Client: The target is a DUF4476 domain-containing protein from Volvocaceae, possibly one domain of a longer chain, and the binder is a nanobody.
Target sequence: MGAGASSAKRPPPEPTPAEIAALEQPFGREGGEMCFYCLPHDDEMKKRSPLVVMEVGPQGLRLMRPASDDCLYAYPWGQIHSWASADNRFSFRYFDDSKKAVVQSSLFLRDLEPLLTQIQTVIESILTDRKKLAIPAEKFAEVLQELQVAVSSGGSTPLDALQRHLTSEYYFWSAQGRQVLAAIPSAFDKIEVAVLLHGRLIDQNRFSHILETLESQADRDNVWHRITQLKKLSSKMAPSARH
Starting nanobody, residues numbered straight along the chain: EVQLVESGGGLVQPGGSLRLSCAASGRTSSILAMAWFRQAPGQEREFVAGITIILGRTLYADSVRGRFTNSRDNSKNTLYLQMNSLRAEDTAVYYCAAARSMGFGVDFDEEDMDYWGQGTLVTVSS

Modelled complex:
């Protein structure tokens, strides 16, 4: 039996227009979340539920079992790289910690504009809130001076000096993050600080500009690996819904 | 596919005004963001102004903030750049760009743009 060239995997079949048209209307929740009925495209996701409710809110995208509080998949905004849409398909790229790579998932829904509107509204609300917590210029100058003292005196590490400010409610612009890393001579300390800064950026999508201060691709990859490990721990310790 | 066609460039004196237009055609329903970039001779292309399609949120480079206004005509899929108080350093080829994807943050990064116009020349000279 000659096995000729193996074919690339076929993408899963798309839902029919009739299946999409049958989806129920979106609905809101009290916390400002909006919920959208979706048909997953991914076979693994379909096996868990052929119909999901995508809840879009401050915590990110959550795929819920219909008429249930059962959360099948959760995608915090910090894990979502980008999204795109066409026709009735919504696609998003996210960092999958089990694969240690950015992957894409797609879902089909009846009307993309309300979903995209909700996503943009939530993101802009988060950015507005982060901007209100932007570190004031004079306090950022204190952070830089404290780092310089730590570097020159050796009394504390750059990480220790910065952590006092990262336990406050302040957020940083990526340009400030670049200044912080530029002030640190040790590649090891740069990696530690970059990992810590990732979740405290206003313009988090520009994190790669901070990583440019690392000369080695191996060091930049290490930063992403470490960020993945932190998100893994955060996922297991789910936000304070414990009672 | 999406095609972008810029127009409105030309020669203008310092302190003058121009309005650039970018007409988008084709599968424009997939576009989530549009932006203007410019490139002066011997320099890298730089961001000028951007707008998100759904909410119409605008962003400006510091060098043009307060002088340039980005706007969009939803009915015509046309992006405009009103340029006032023009300076010699605004001399550049201006490019319209569009993106099919968006991310978290305040960004109109060049590498995220999927479609580019051919550019329109703006010359600010006495």
Every structure and binding effect discussed here is computed from predicted structures; none has been measured.

Client: The starting design is the first reference. Weaker or stronger: the binder with G103V?

Consultant: Weaker, by prediction. G103 is in CDR3, where it only grazes H81, S82 and W83 on a target strand. V103 packs against target S82. Nearby, binder L32 gains contact with A84 and L55 with T117, while I54 loses its own contact with T117. A likely reason is that a greasy side chain gains little beside a small polar serine. The reference keeps G103.

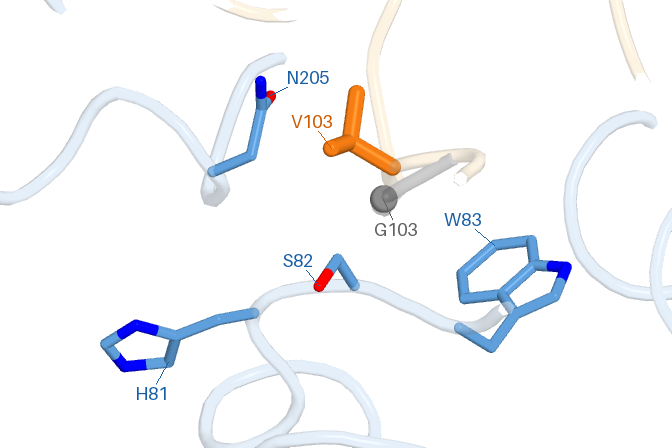
Close-up of G103V with target residues H81, S82, W83 and N205; the old side chain is gray, the new one orange and the target blue. The close-ups each come from a single predicted structure, whose polar contacts are dashed; a bond that most other predictions lack is treated as absent in the text.

Client: Is the F104Y mutant worse at binding the target than the reference?

Consultant: Yes, it is predicted to be worse. F104, also in CDR3, is the binder's broadest greasy contact: it lies against W77, I123, I126, L127, R130 and Q204 of the target. Y104 keeps most of that but loses R130. It adds contact with N205, and its backbone hydrogen-bonds to that residue. The edit adds just one hydroxyl, so the probable cost is placing a polar group in a mostly greasy setting. F104 stays.

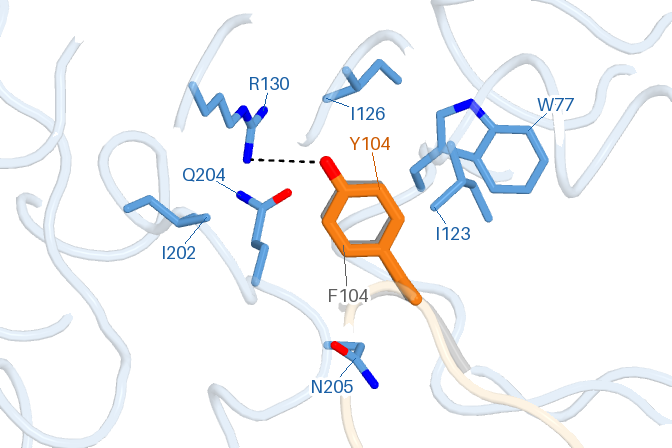
Close-up of F104Y with target residues W77, I123, I126, R130, I202, Q204 and N205.

Client: Tell me plainly whether L32F helps or harms the binder's predicted binding.

Consultant: Harms, and by a large margin in the predictions. L32 is in CDR1 and makes only light contact with W83, A84, S85 and L116 of the target. With F32, the model can't place the two proteins together reliably, so there are no new contacts to interpret. Perhaps the bulkier aromatic ring doesn't fit where leucine does, but that is only an inference from size. L32 remains in the reference.

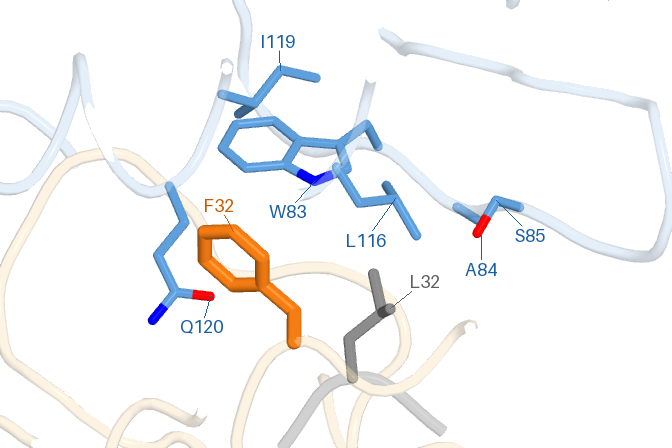
Close-up of L32F with target residues W83, A84, S85, L116, I119 and Q120.

Client: Would you expect D109N to loosen this binder's hold on the target?

Consultant: No, the predicted hold is essentially unchanged. D109, in CDR3, forms a salt bridge with the target's R206. N109 has no charge, but it still reaches R206 through a hydrogen bond. That polar contact may make up for the lost charge pairing. As the mutant is no improvement, the reference keeps D109.

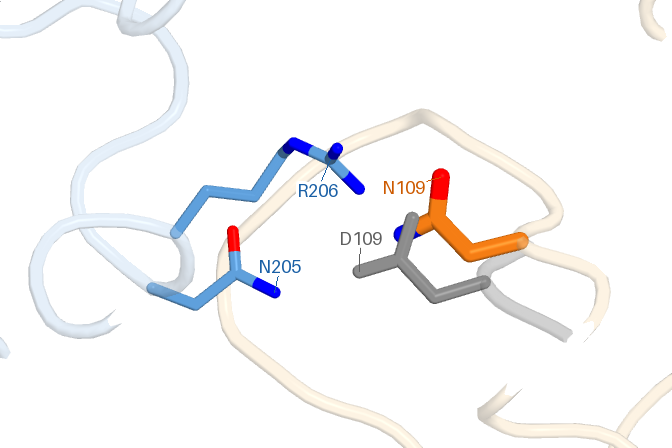
Close-up of D109N with target residues N205 and R206.

Client: Back to position 104. Explain how F104Q changes predicted binding to the target.

Consultant: It erodes it. In place of the phenylalanine's wide contact with W77, I123, I126, L127, R130 and Q204, the Q104 side chain hydrogen-bonds to the backbone of target W77 and packs against N205. One new hydrogen bond probably doesn't repay the loss of so much greasy contact. Like tyrosine, glutamine puts a polar group here, and it also gives up the aromatic ring. F104 stays in the reference.

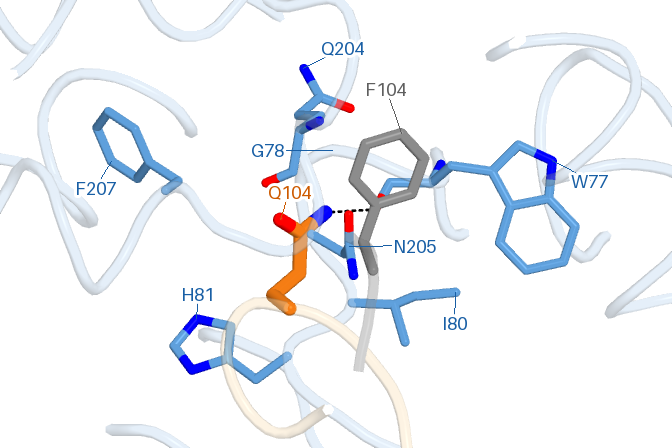
Close-up of F104Q, with the old binder laid onto the new pose, and target residues W77, G78, I80, H81, Q204, N205 and F207.

Client: Weaker or stronger: the binder with G103F?

Consultant: Weaker, and the predicted drop is large. The glycine here has no side chain and only brushes H81, S82 and W83 of the target. Once F103 is in place, the model no longer gives a dependable arrangement of the complex, so its contacts can't be compared. Size is the likeliest problem, since phenylalanine is far bulkier than glycine and the smaller V103 was also predicted to be worse. The reference still has G103.

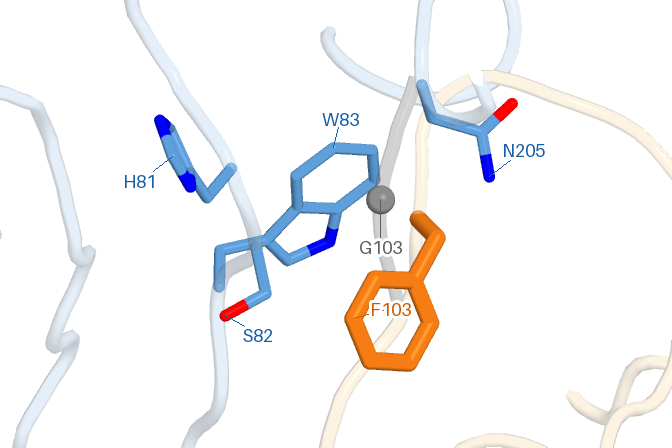
Close-up of G103F with target residues H81, S82, W83 and N205.

Client: Is the G103S mutant worse at binding the target than the reference?

Consultant: No, it is predicted to be better. G103 makes only glancing contact with the target strand, whereas S103 forms a hydrogen bond to N205, in a target loop. Serine is small and polar, which probably lets it gain that bond without the bulk of valine or phenylalanine. G103S is carried forward, so the reference is now the starting design plus this edit.

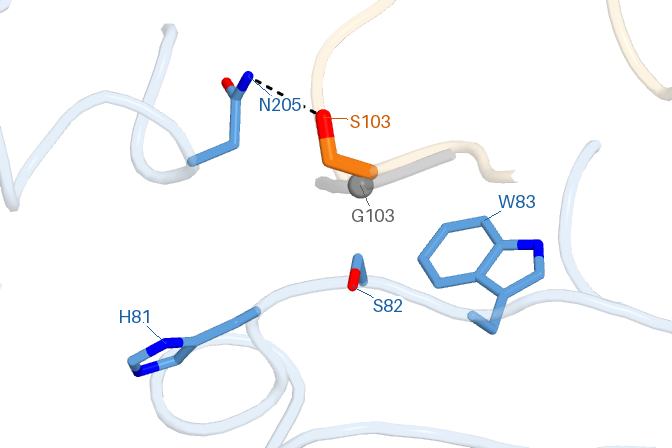
Close-up of G103S with target residues H81, S82, W83 and N205.

Client: With S103 in the reference, tell me plainly whether D109E helps or harms the binder's predicted binding.

Consultant: Neither, really. D109 has a salt bridge with target R206. The longer E109 only packs against that arginine, but binder E111 now forms a salt bridge with it. D107 loses its packing on R206, I54 gains contact with E113, and the backbones of F104 and target N205 hydrogen-bond. The predicted tie may reflect one acid standing in for another at R206. The edit is not kept, and D109 stays.

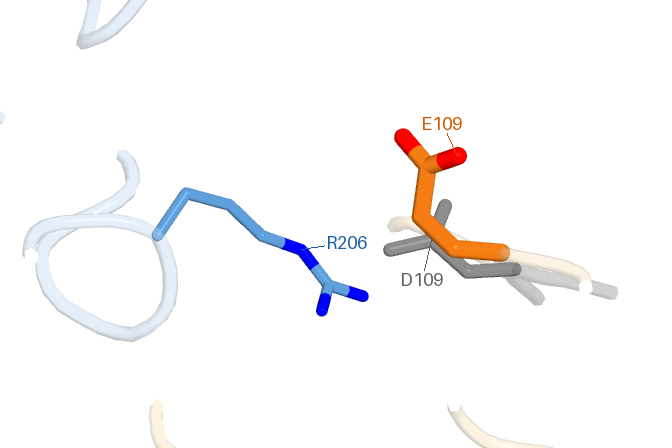
Close-up of D109E with target residue R206.

Client: Would you expect F104P to loosen this binder's hold on the target?

Consultant: No, the hold is predicted to stay about the same. The contacts don't explain why. In this reference F104 packs on W77, I123, I126, L127, R130, Q204 and N205; P104 packs only on W83. D107 also loses its packing on R206, and the one listed gain is I54 against E113. On those contacts alone, a loss would seem more likely. F104 is retained.

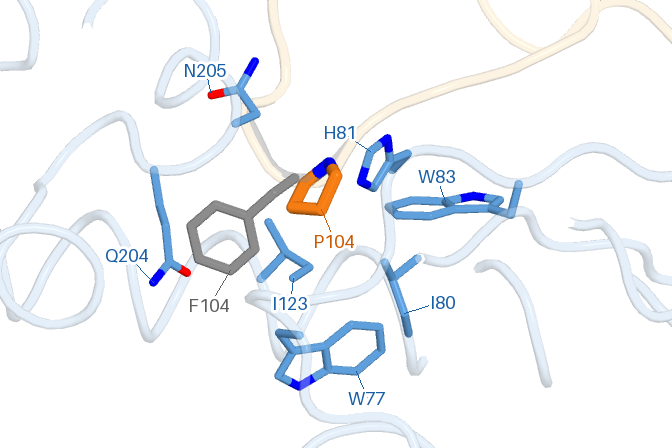
Close-up of F104P with target residues W77, I80, H81, W83, I123, Q204 and N205.

Client: Explain how D107T changes predicted binding to the target.

Consultant: It boosts it. D107, in CDR3, hydrogen-bonds to target N205 and both packs on and forms a salt bridge with R206. T107 keeps the hydrogen bond and the packing but, being uncharged, gives up the salt bridge. The contacts show what survives the edit, not why the result improves. D107T is carried forward, and the reference now has G103S/D107T.

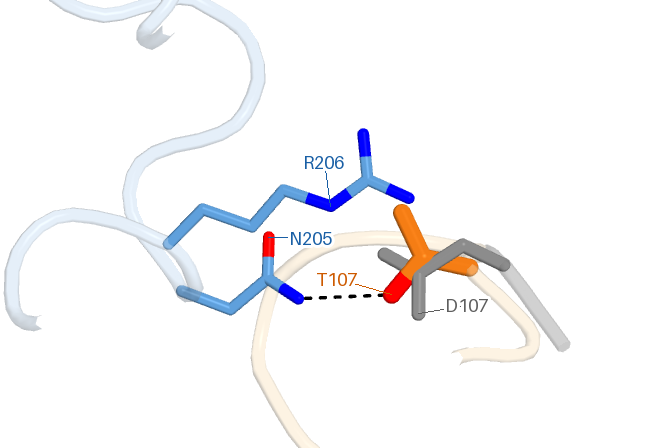
Close-up of D107T with target residues N205 and R206.

Client: From that reference, weaker or stronger: the binder with T107V?

Consultant: Weaker, according to the predictions. T107 hydrogen-bonds to target N205 and packs on R206. V107 is similar in size and keeps the packing, but it can't form the hydrogen bond, which is the likely cost. Other contacts shift too: G105 loses its backbone hydrogen bond to N205, while F104 gains one between backbones. L55 now touches T117, and E111 packs on H209. T107 stays.

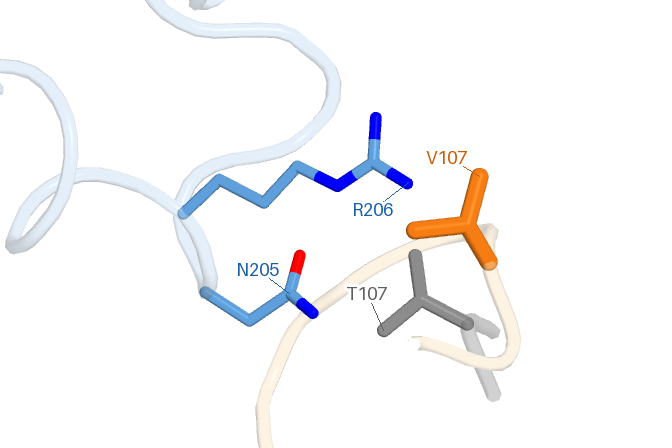
Close-up of T107V with target residues N205 and R206.

Client: Is the S103L mutant worse at binding the target than the reference?

Consultant: Yes, it is predicted to be much worse. S103 hydrogen-bonds to target N205. With L103, the computed complex is too uncertain for its contacts to be read. Leucine is larger than serine and can't make a side-chain hydrogen bond, so either change could be to blame. S103 remains in the reference.

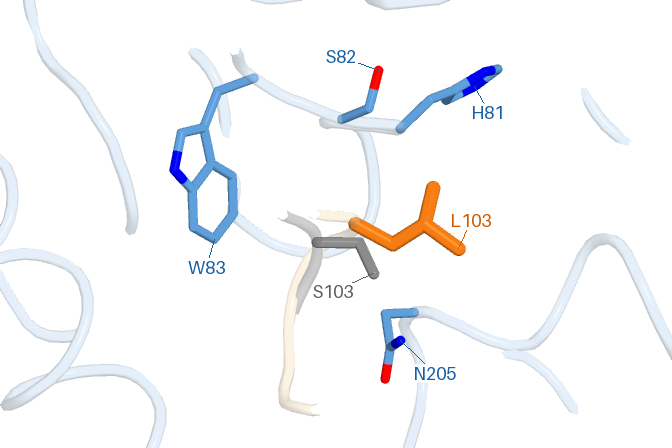
Close-up of S103L with target residues H81, S82, W83 and N205.

Client: Now CDR2. Tell me plainly whether T52N helps or harms the binder's predicted binding.

Consultant: Harms. T52 hydrogen-bonds to Q120 on a target helix, while N52 hardly meets it. Asparagine is also polar, so polarity alone isn't enough here; its different size and shape may not suit the spot. Elsewhere, V106 gains contact with L127, and the backbone hydrogen bond to N205 passes from G105 to F104. The reference keeps T52.

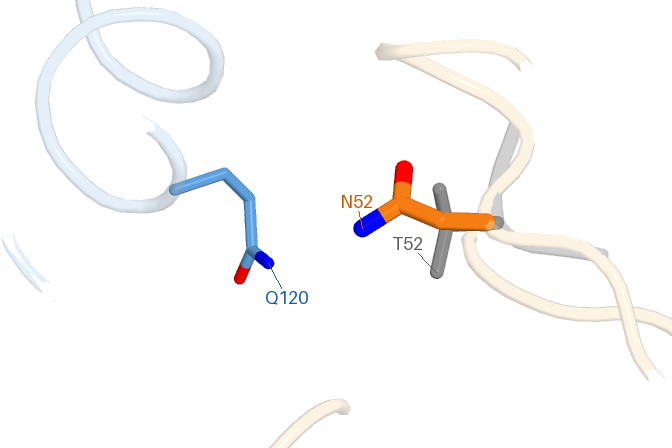
Close-up of T52N with target residue Q120.

Client: Would you expect S103V to loosen this binder's hold on the target?

Consultant: Yes, it is predicted to loosen. V103 still packs on target N205, but the hydrogen bond S103 makes there is gone. I54 gains contact with E113, which evidently isn't enough to compensate. Valine has no polar group to offer N205, and that is the probable reason. S103 is kept.

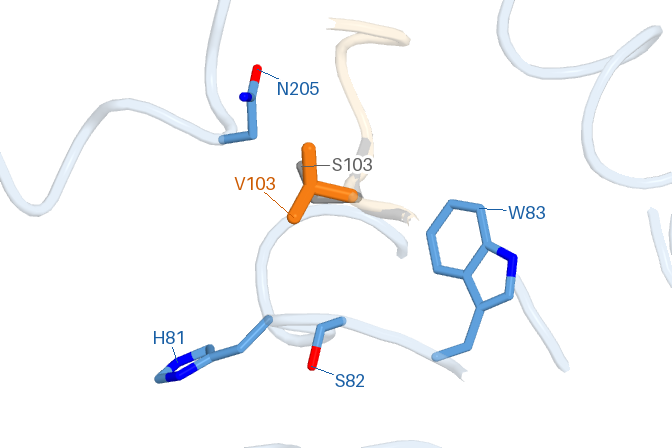
Close-up of S103V with target residues H81, S82, W83 and N205.

Client: Explain how S103P changes predicted binding to the target.

Consultant: It erodes it badly. P103 packs on target N205 but loses the serine's hydrogen bond. Next to it, F104 also loses its contacts with I126 and L127. Proline is rigid as well as unable to hydrogen-bond through its side chain, so it may disturb the neighboring phenylalanine. The reference is unchanged, with S103 and T107.

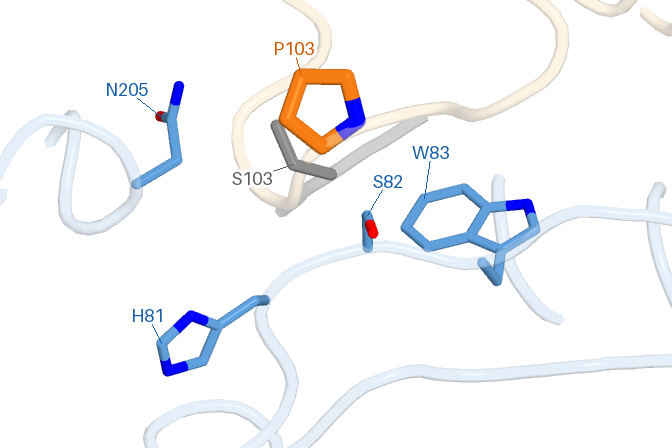
Close-up of S103P with target residues H81, S82, W83 and N205.

Client: Which design is the overall best, then?

Consultant: The one with G103S/D107T, predicted to bind far better than the starting design.
Final sequence: EVQLVESGGGLVQPGGSLRLSCAASGRTSSILAMAWFRQAPGQEREFVAGITIILGRTLYADSVRGRFTNSRDNSKNTLYLQMNSLRAEDTAVYYCAAARSMSFGVTFDEEDMDYWGQGTLVTVSS

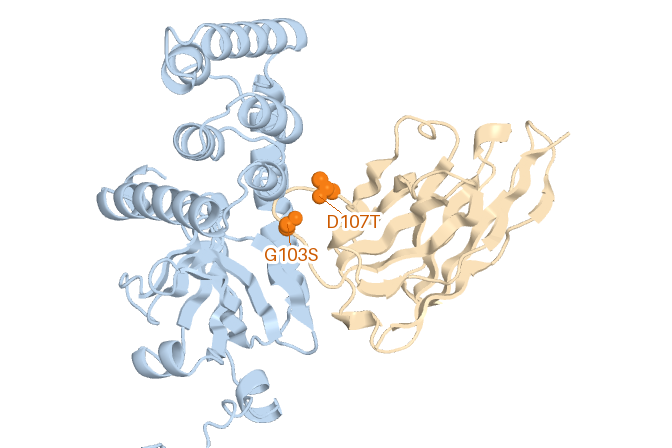
The whole final complex, with the target pale blue, the binder pale orange and the side chains that differ from the start shown as orange spheres.

Client: What does this target want from a binder?

Consultant: The predictions favor a CDR3 that combines greasy and polar contacts, with CDR2 supporting it on the helix.

At 103, they favor a small polar side chain: serine reaches N205, while valine, leucine, phenylalanine and proline all do worse than the reference they were tried in. At 104, phenylalanine covers the greasy patch around W77, I123, I126 and L127. Tyrosine and glutamine are predicted to weaken binding, but proline ties, so the need for an aromatic ring isn't settled.

At 107, threonine is favored over both aspartate and valine. Keeping a hydrogen bond to N205 seems useful, though it doesn't explain threonine's edge over aspartate. Position 109 faces R206 and tolerates aspartate, glutamate or asparagine, so a polar side chain seems to suffice, charged or not.

In CDR2, keep T52 for its hydrogen bond to Q120; asparagine is no substitute. In CDR1, avoid enlarging L32 to phenylalanine. I54, L55, R57 and M102 also touch the target in the final model, with R57 forming a salt bridge with E124, but no edit tests them, so their importance remains open.